# Shaping an antibody Fv against Cas2

The target is bacterial Cas2, a CRISPR-associated endoribonuclease. Its site is a largely helical surface where lysines and glutamates lie among hydrophobic side chains.

Target sequence: MFVIVTYDINEKRVDKVRRILRRYLSWVQNSVFEGEITIGKLEKCKKELQFVIVPEEDSIYFYIIENKNNYIKNVLGIEKDLDSYVY

Starting antibody Fv: VH: QVQLQQSGAELVKPGASVKLSCTPSGFSVTKTFMQWVKQRPEQGLEWIGRINAQNGLAKYDPKFQGKATITADTSSNTAYLQLSSLTSEDTAVYYCASHLFDDDDDDEKTYWGQGTTVTVSS VL: DIEMTQSPSSLGVSVGEKVTMSCKSSQNLHNLFFIFGSLAWYQQKPGQSPKLLIYWTSYRASGVPDRFTGTGSGTDFTLTISSVKAEDLAVYYCQQEYNGRLTFGAGTKLELK

A model of the two together, with the target as the first chain:
């Protein structure tokens, strides 16, 4: 599956959240990660994040796309080809 | 090898308080949530709450607000459940439990303590 | 708050029979934080701590025989034992997690006829 993760995390914890996300997904923008991931790896990622965040202060959104063929990404401005760096 | 070792049985009087302990071996209490579950004689499982020992934050089922206090001591690697103002309804086996995700495979692993029997007797 | 309703409360079976038991949630578990829901099944034999059988609705925990099968989605979940053995006599609990809170069903007791 393909997933896009966006987050708004307190500065005390944001570096931990980024470190976790970099192990599973590709960095796209300041608070945005994306990539192909298995269901098991995504659930593992979510459990790691759940332990780190403070729900009353932090939020993480997961946008799950089961069929990547239904996904179109258009870029205006600086383009990052993160698919070429995921290998 | 991972085990959760719980403190011994308690026989207590109504109105007293009791503090139960749970000490994991094979992992730190700061690695995952430490959880507490109540089971009254011949009845089902009731979740009491959990603690994140890294930040000290506990979460409770509303039914146990004011009855239960969950804490952890990282220096002794131990989680605690304190029960206050004991009544006969508090007579139960109390389990600690934790869920670990294995770093080397995708299996979720669950560990339960042996249970601590609390008997509230007038 | 999510309520978990298990049925039947008890079930009499013979060794070798196929058994099914039901767990229903008051809310759709598919739309919760975890993609497959956090629906788990536990086995508890007399005098023992609960043991995890099934997690994420259908994944068998390590060491659980393949005669145990979890299925379901949304609000309706089923645990199936394809051929009951004497060692399977226990109480079975379903359990869900949402926003860090756990809820157990009341259990289904499996007994010999």
């Amino acid at each position: 599956m393909f997933v896009i993760v966006t987050y708004d995390i307190n500065e005390k914890r944001v570096d931990k959240v980024r470190r976790i996300l970099r192990r599973y997904l590709s960095w796209v923008q300041n608070s945005v990660f994306e990539g192909e991931i298995t269901i098991g790896k995504l659930e593992k990622c979510k459990k790691e994040l759940q332990f780190v965040i403070v729900p009353e202060e932090d939020s993480i959104y997961f946008y799950i796309i089961e069929n990547k063929n239904n996904y179109i990404k258009n870029v205006l401005g600086i383009e990052k080809d993160l698919d070429s760096y995921v290998y | 090898q991972v085990q959760l070792q719980q403190s011994g049985a308690e026989l207590v009087k109504p109105g007293a308080s009791v503090k139960l302990s749970c000490t994991p071996s094979g992992f730190s209490v700061t690695k995952t949530f430490m959880q507490w579950v109540k089971q009254r004689p011949e009845q089902g499982l009731e979740w009491i709450g959990r603690i994140n020992a890294q930040n000290g934050l506990a979460k409770y089922d509303p039914k146990f607000q004011g009855k239960a206090t969950i804490t952890a001591d990282t220096s002794s690697n131990t989680a605690y459940l304190q029960l206050s103002s004991l009544t006969s309804e508090d007579t139960a086996v109390y389990y600690c439990a934790s869920h670990l995700f294995d770093d080397d495979d995708d299996d979720e692993k669950t560990y339960w303590g042996q249970g601590t029997t609390v008997t509230v007797s007038s | 708050d999510i309520e978990m309703t298990q049925s039947p409360s008890s079930l009499g079976v013979s060794v070798g029979e196929k058994v099914t038991m039901s767990c229903k949630s008051s809310q759709n578990l598919h739309n919760l934080f975890f993609i497959f829901g956090s629906l788990a099944w536990y086995q508890q034999k007399p005098g023992q701590s609960p043991k995890l059988l099934i997690y994420w609705t259908s994944y068998r925990a390590s060491g659980v025989p393949d005669r145990f099968t979890g299925t379901g989605s949304g609000t309706d979940f089923t645990l199936t034992i394809s051929s009951v053995k004497a060692e399977d006599l226990a109480v079975y609990y379903c359990q869900q997690e949402y926003n860090g809170r756990l809820t157990f069903g009341a259990g289904t007791k499996l007994e010999l006829k």

All structures here are computed, and every statement about binding rests on a prediction rather than a measurement. Numbering runs sequentially along each chain, not by an antibody scheme. Antibody residues are marked heavy-chain or light-chain, and the others belong to Cas2. Each step modifies the running best and is compared with it.

## Step 1: heavy-chain Thr30 to Lys, Phe33 to Asp and Asp102 to Phe; light-chain Glu97 to Thr

Together these replacements rank worse. Beforehand, heavy-chain Phe33 rests against Gln50 and Phe51, and light-chain Glu97 hydrogen-bonds to Gln50. Losing either contact could matter, but the variant cannot be placed reliably and no replacement can be singled out.

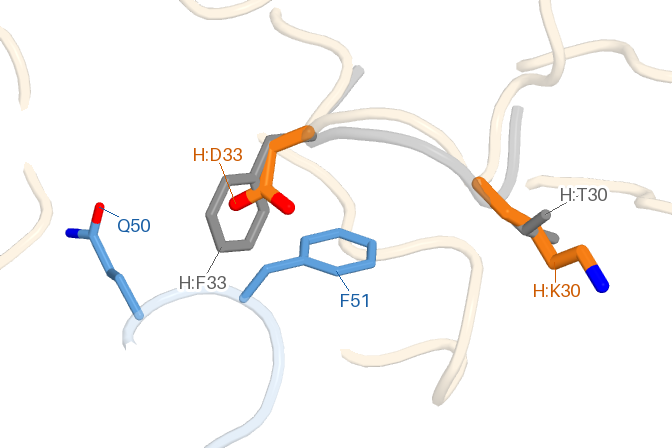
Heavy-chain Phe33 to Asp and Thr30 to Lys are overlaid near Gln50 and Phe51, with old side chains gray, new ones orange and target residues blue. The close-ups each come from a single predicted structure, whose polar contacts are dashed; some don't hold up in repeat predictions, and the text doesn't count them.

## Step 2: heavy-chain Thr30 to Pro and Asp105 to Ile; light-chain Ile35 to Val and Phe36 to His

Predicted binding is weaker with this set. In CDR-L1, light-chain Ile35 originally touches Met1, Leu42 and Ile64, while its neighbor Phe36 covers Ile39. Smaller or more polar side chains may cover this hydrophobic patch less well, though the new pose is uncertain and the heavy chain changes too.

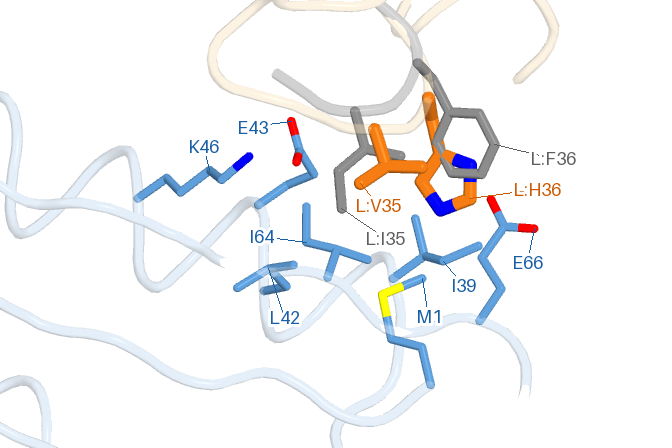
Light-chain Ile35 to Val and Phe36 to His are overlaid near Met1, Ile39, Leu42 and Ile64.

## Step 3: heavy-chain Gln54 to Glu and Asp103 to Pro; light-chain Ile35 to Tyr and Gly100 to His

This combination ranks better and becomes the running best. Heavy-chain Glu54 trades contact with Phe51 for a salt bridge to Lys16, while heavy-chain Pro103 gives up a backbone hydrogen bond to Lys44. Light-chain Tyr35 now lies against Ile39 and keeps the backbone bond to Glu43. Light-chain His100 reaches Gln50 and Pro55, where glycine only grazed Gln50. The gain belongs to the group as a whole.

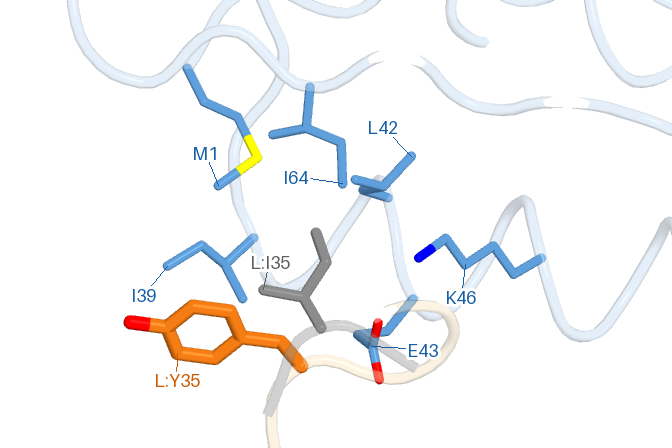
Light-chain Ile35 to Tyr is shown with Ile39, Leu42, Glu43 and Ile64.

## Step 4: light-chain Glu97 to Asp

Shortening this CDR-L3 acid lowers predicted affinity. Glutamate forms a salt bridge with Lys47 and a hydrogen bond with Gln50. Aspartate keeps the charge, so reach is the likely problem, although its position is unresolved.

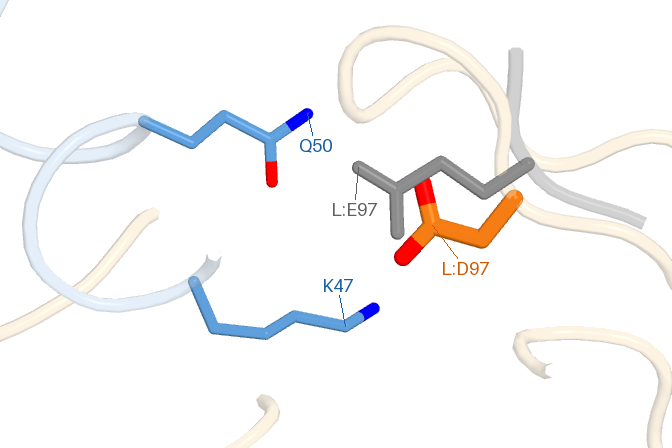
Light-chain Glu97 to Asp is overlaid beside Lys47 and Gln50.

## Step 5: heavy-chain Asn55 to Lys and Asp105 to Phe; light-chain Phe34 to Asn and Tyr35 to Leu

The predicted effect is strongly negative. Light-chain Phe34 had lain across Glu43, Lys46, Lys47 and Gln50, and light-chain Tyr35 against Ile39. Removing both rings plausibly costs packing, but no dependable pose emerges, and the heavy-chain replacements may contribute.

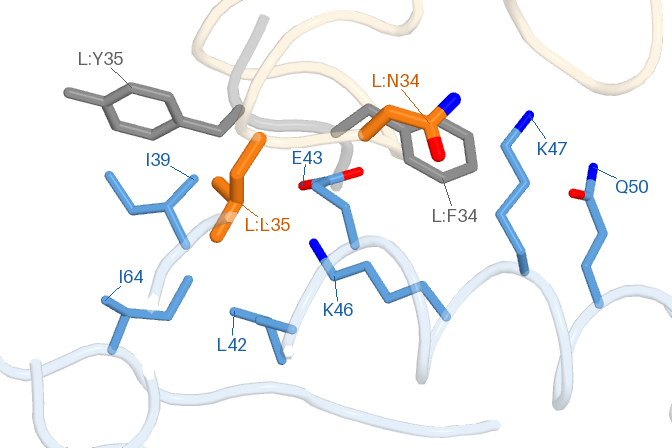
Light-chain Tyr35 to Leu and Phe34 to Asn are shown near Ile39, Glu43, Lys46 and Lys47.

## Step 6: heavy-chain Phe33 to Val

Valine here ranks far worse. The original CDR-H1 ring sits against Phe51. Valine is also hydrophobic but probably too short to maintain that contact; the model cannot settle on a placement.

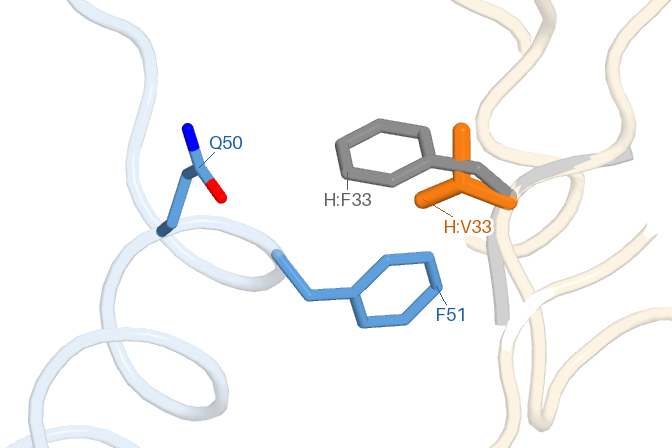
Heavy-chain Phe33 to Val is overlaid near Gln50 and Phe51.

## Step 7: light-chain Phe33 to Tyr

With tyrosine, predicted binding is weaker. The phenylalanine nestles against Lys46 and Phe62, and its backbone hydrogen-bonds to Lys46. An added hydroxyl may crowd this spot or lack a partner, but the pose is too uncertain to tell.

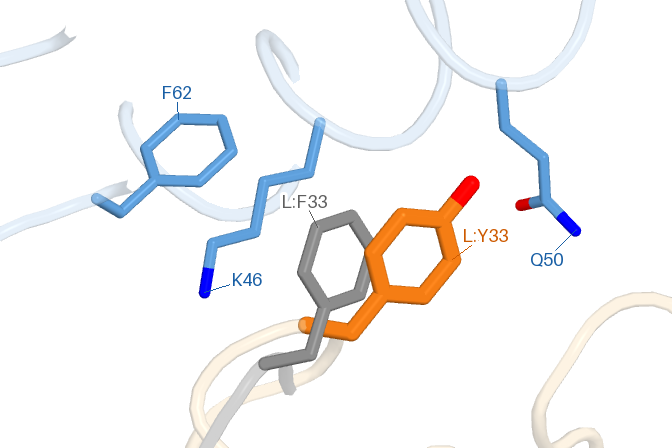
Light-chain Phe33 to Tyr is shown with Lys46, Gln50 and Phe62.

## Step 8: heavy-chain Asn52 to Tyr

Tyrosine raises predicted affinity and is carried forward. In CDR-H2, the asparagine touched Phe51 and hydrogen-bonded to its backbone. Tyrosine contacts both Phe51 and Val52 and hydrogen-bonds to Glu48, which seems to suit this mixed polar and hydrophobic surface.

The pose also shifts. Heavy-chain Phe33 gains Lys47 and Glu48, while heavy-chain Glu54 loses its salt bridge to Lys16, so the benefit may not be purely local.

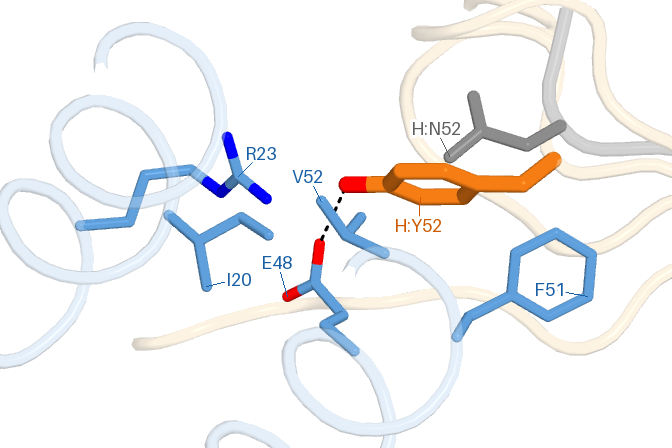
Heavy-chain Asn52 to Tyr is overlaid near Glu48, Phe51 and Val52.

## Step 9: heavy-chain Tyr52 to Thr

Predicted binding is much weaker with threonine. It retains a hydroxyl but probably cannot span Glu48, Phe51 and Val52 as tyrosine does. No trustworthy geometry is available to confirm this.

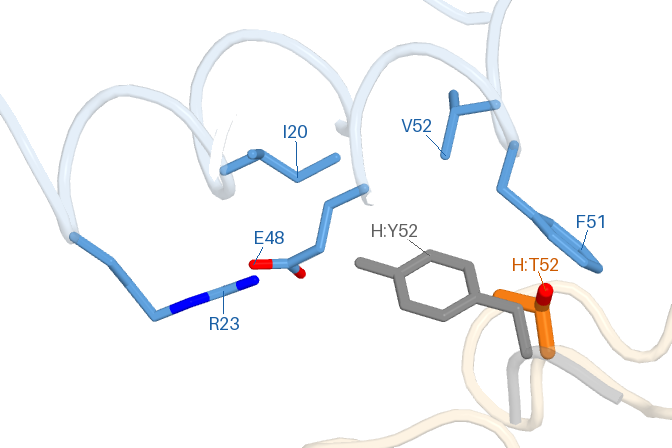
Heavy-chain Tyr52 to Thr is overlaid near Glu48, Phe51 and Val52.

## Step 10: heavy-chain Tyr52 to Glu

Glutamate ranks far worse. It removes the ring from Phe51 and Val52 and could bring negative charge close to Glu48. Both explanations are inferences, since the variant's placement is unclear.

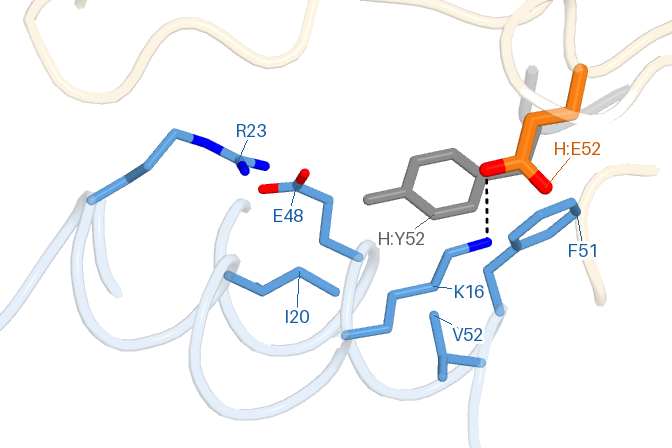
Heavy-chain Tyr52 to Glu is shown with Arg23, Glu48, Phe51 and Val52.

## Step 11: light-chain His100 to Tyr

Predicted affinity is about the same, so histidine stays. It touches Lys47, Gln50 and Phe51 and hydrogen-bonds to the Lys47 backbone, whereas tyrosine keeps only Phe51. New hydrogen bonds elsewhere may compensate: heavy-chain Tyr52 to the Arg23 side chain, and heavy-chain Lys59 to the Phe51 backbone.

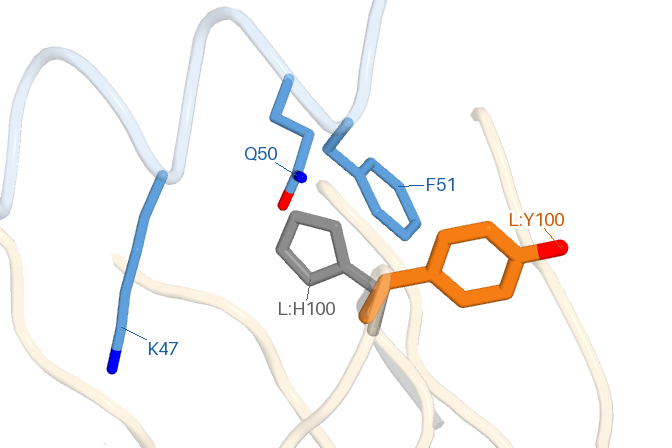
Light-chain His100 to Tyr is shown with Lys47, Gln50 and Phe51.

## Step 12: heavy-chain Phe33 to Trp, Glu54 to Pro, Asn55 to His and Asp106 to Glu

These replacements leave predicted affinity much lower. Heavy-chain Glu54 had a salt bridge to Arg19 and a backbone bond to Lys16, and heavy-chain Asp106 hydrogen-bonded to Thr38. Proline removes the charge and constrains the loop, and tryptophan may crowd Phe51. Without a credible pose, the causes remain entangled.

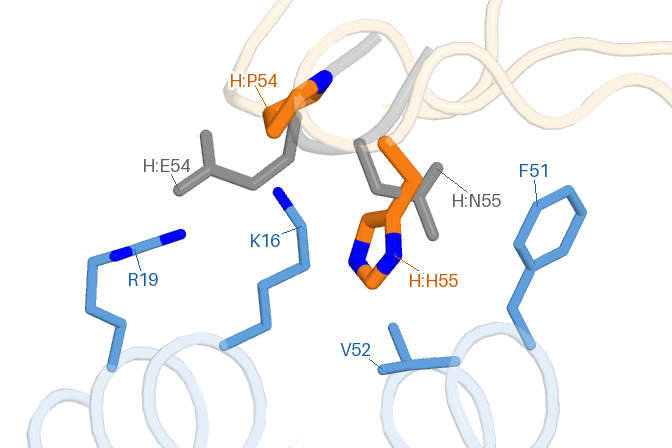
Heavy-chain Asn55 to His and Glu54 to Pro are overlaid near Lys16 and Arg19.

## Step 13: light-chain Phe33 to Lys

Lysine has a large negative predicted effect. It would remove the ring beside Phe62 and put positive charge near Lys46, though its actual placement is undetermined. Together with the tyrosine result, this suggests a preference for a nonpolar ring.

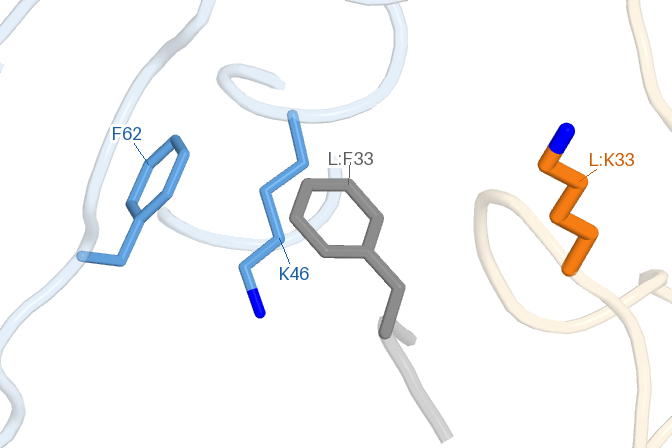
Light-chain Phe33 to Lys is overlaid beside Lys46 and Phe62.

## Step 14: heavy-chain Ile51 to Leu, Asp104 to Glu and Asp105 to Arg; light-chain Asn99 to Pro

The resulting design ranks far worse. In CDR-H3, heavy-chain Asp105 had bonded to Lys44 through its backbone, while the other replaced residues only brushed the target. Arginine might be repelled by the nearby lysines, but this grouped change yields no firm structure to test that idea.

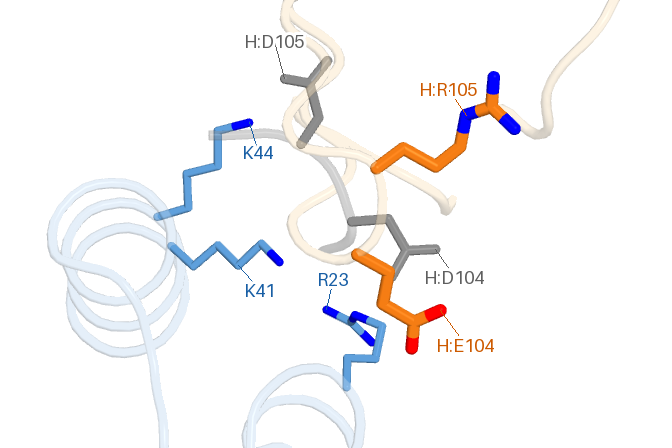
Heavy-chain Asp105 to Arg and Asp104 to Glu are overlaid near Arg23, Lys41 and Lys44.

## Step 15: heavy-chain Asn55 to Phe

Predicted binding is much stronger, and phenylalanine joins the running best. Asparagine touched only Lys16, whereas the ring meets Lys16, Arg19, Ile20 and Val52. It likely benefits from covering hydrophobic residues and the nonpolar stems of the basic ones. Nearby, heavy-chain Tyr52 gains Ile20, and heavy-chain Glu54 adds a salt bridge to Arg23.

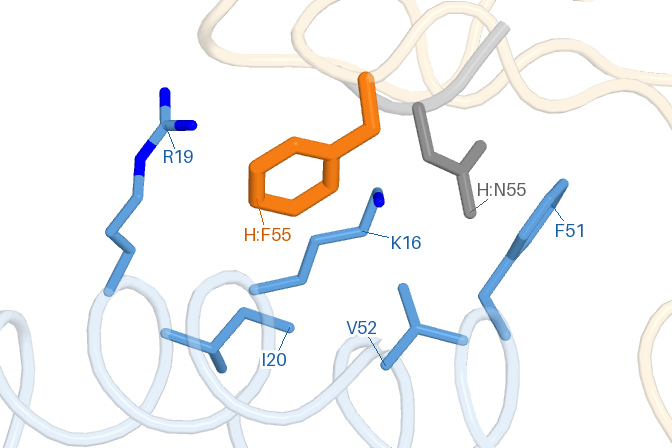
Heavy-chain Asn55 to Phe is shown with Lys16, Arg19, Ile20 and Val52.

## Step 16: heavy-chain Tyr52 to Asp

Aspartate ranks worse. It forms a salt bridge with Lys16 but gives up tyrosine's contacts with Ile20, Phe51 and Val52 and its hydrogen bonds to Arg23 and Glu48. Heavy-chain Phe55 also loses Ile20. The new charge pair apparently cannot make up for these losses.

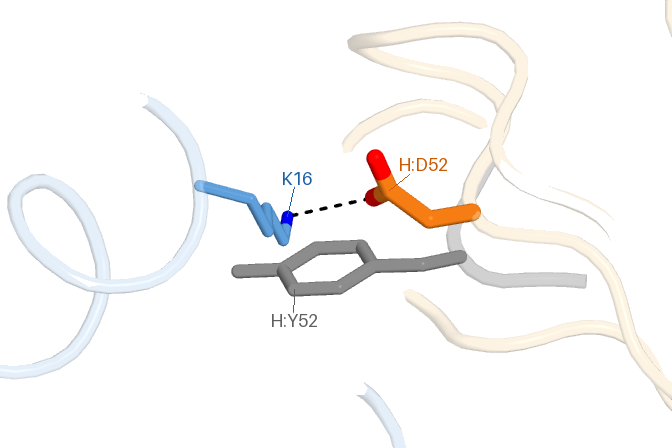
Heavy-chain Tyr52 to Asp is overlaid beside Lys16.

## The resulting design

The overall best comes from step 15. It ranks far better than the start and has a confidently predicted interface. It carries heavy-chain Tyr52, Glu54, Phe55 and Pro103, with light-chain Tyr35 and His100.

Final sequence: VH: QVQLQQSGAELVKPGASVKLSCTPSGFSVTKTFMQWVKQRPEQGLEWIGRIYAEFGLAKYDPKFQGKATITADTSSNTAYLQLSSLTSEDTAVYYCASHLFDPDDDDEKTYWGQGTTVTVSS VL: DIEMTQSPSSLGVSVGEKVTMSCKSSQNLHNLFFYFGSLAWYQQKPGQSPKLLIYWTSYRASGVPDRFTGTGSGTDFTLTISSVKAEDLAVYYCQQEYNHRLTFGAGTKLELK

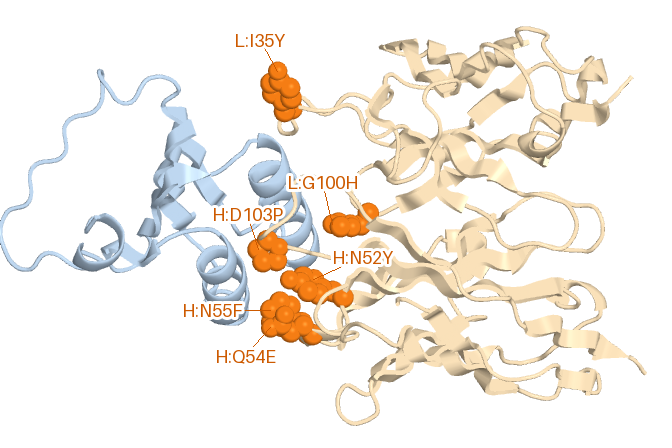
The final complex shows the target in pale blue, the antibody in pale orange and the changed side chains as orange spheres.

## What Cas2 wants from a binder

The predictions favor aromatic coverage of Ile20, Phe51 and Val52, supplied by heavy-chain Phe33, Tyr52 and Phe55, with the tyrosine hydroxyl available to Arg23 and Glu48. They also favor light-chain Phe33 against Lys46 and Phe62, and the longer acid, light-chain Glu97, at Lys47. Light-chain position 100 accepts histidine or tyrosine.

Other contacts have less direct support, having been changed only in groups. These include heavy-chain Glu54 with Arg19 and Arg23, the CDR-H3 backbone with Lys44, and the rings at light-chain positions 34 to 36 around Ile39 and Glu43.

The predictions argue against small or acidic replacements for heavy-chain Tyr52, shrinking heavy-chain Phe33, adding a hydroxyl or positive charge at light-chain position 33, and shortening light-chain Glu97.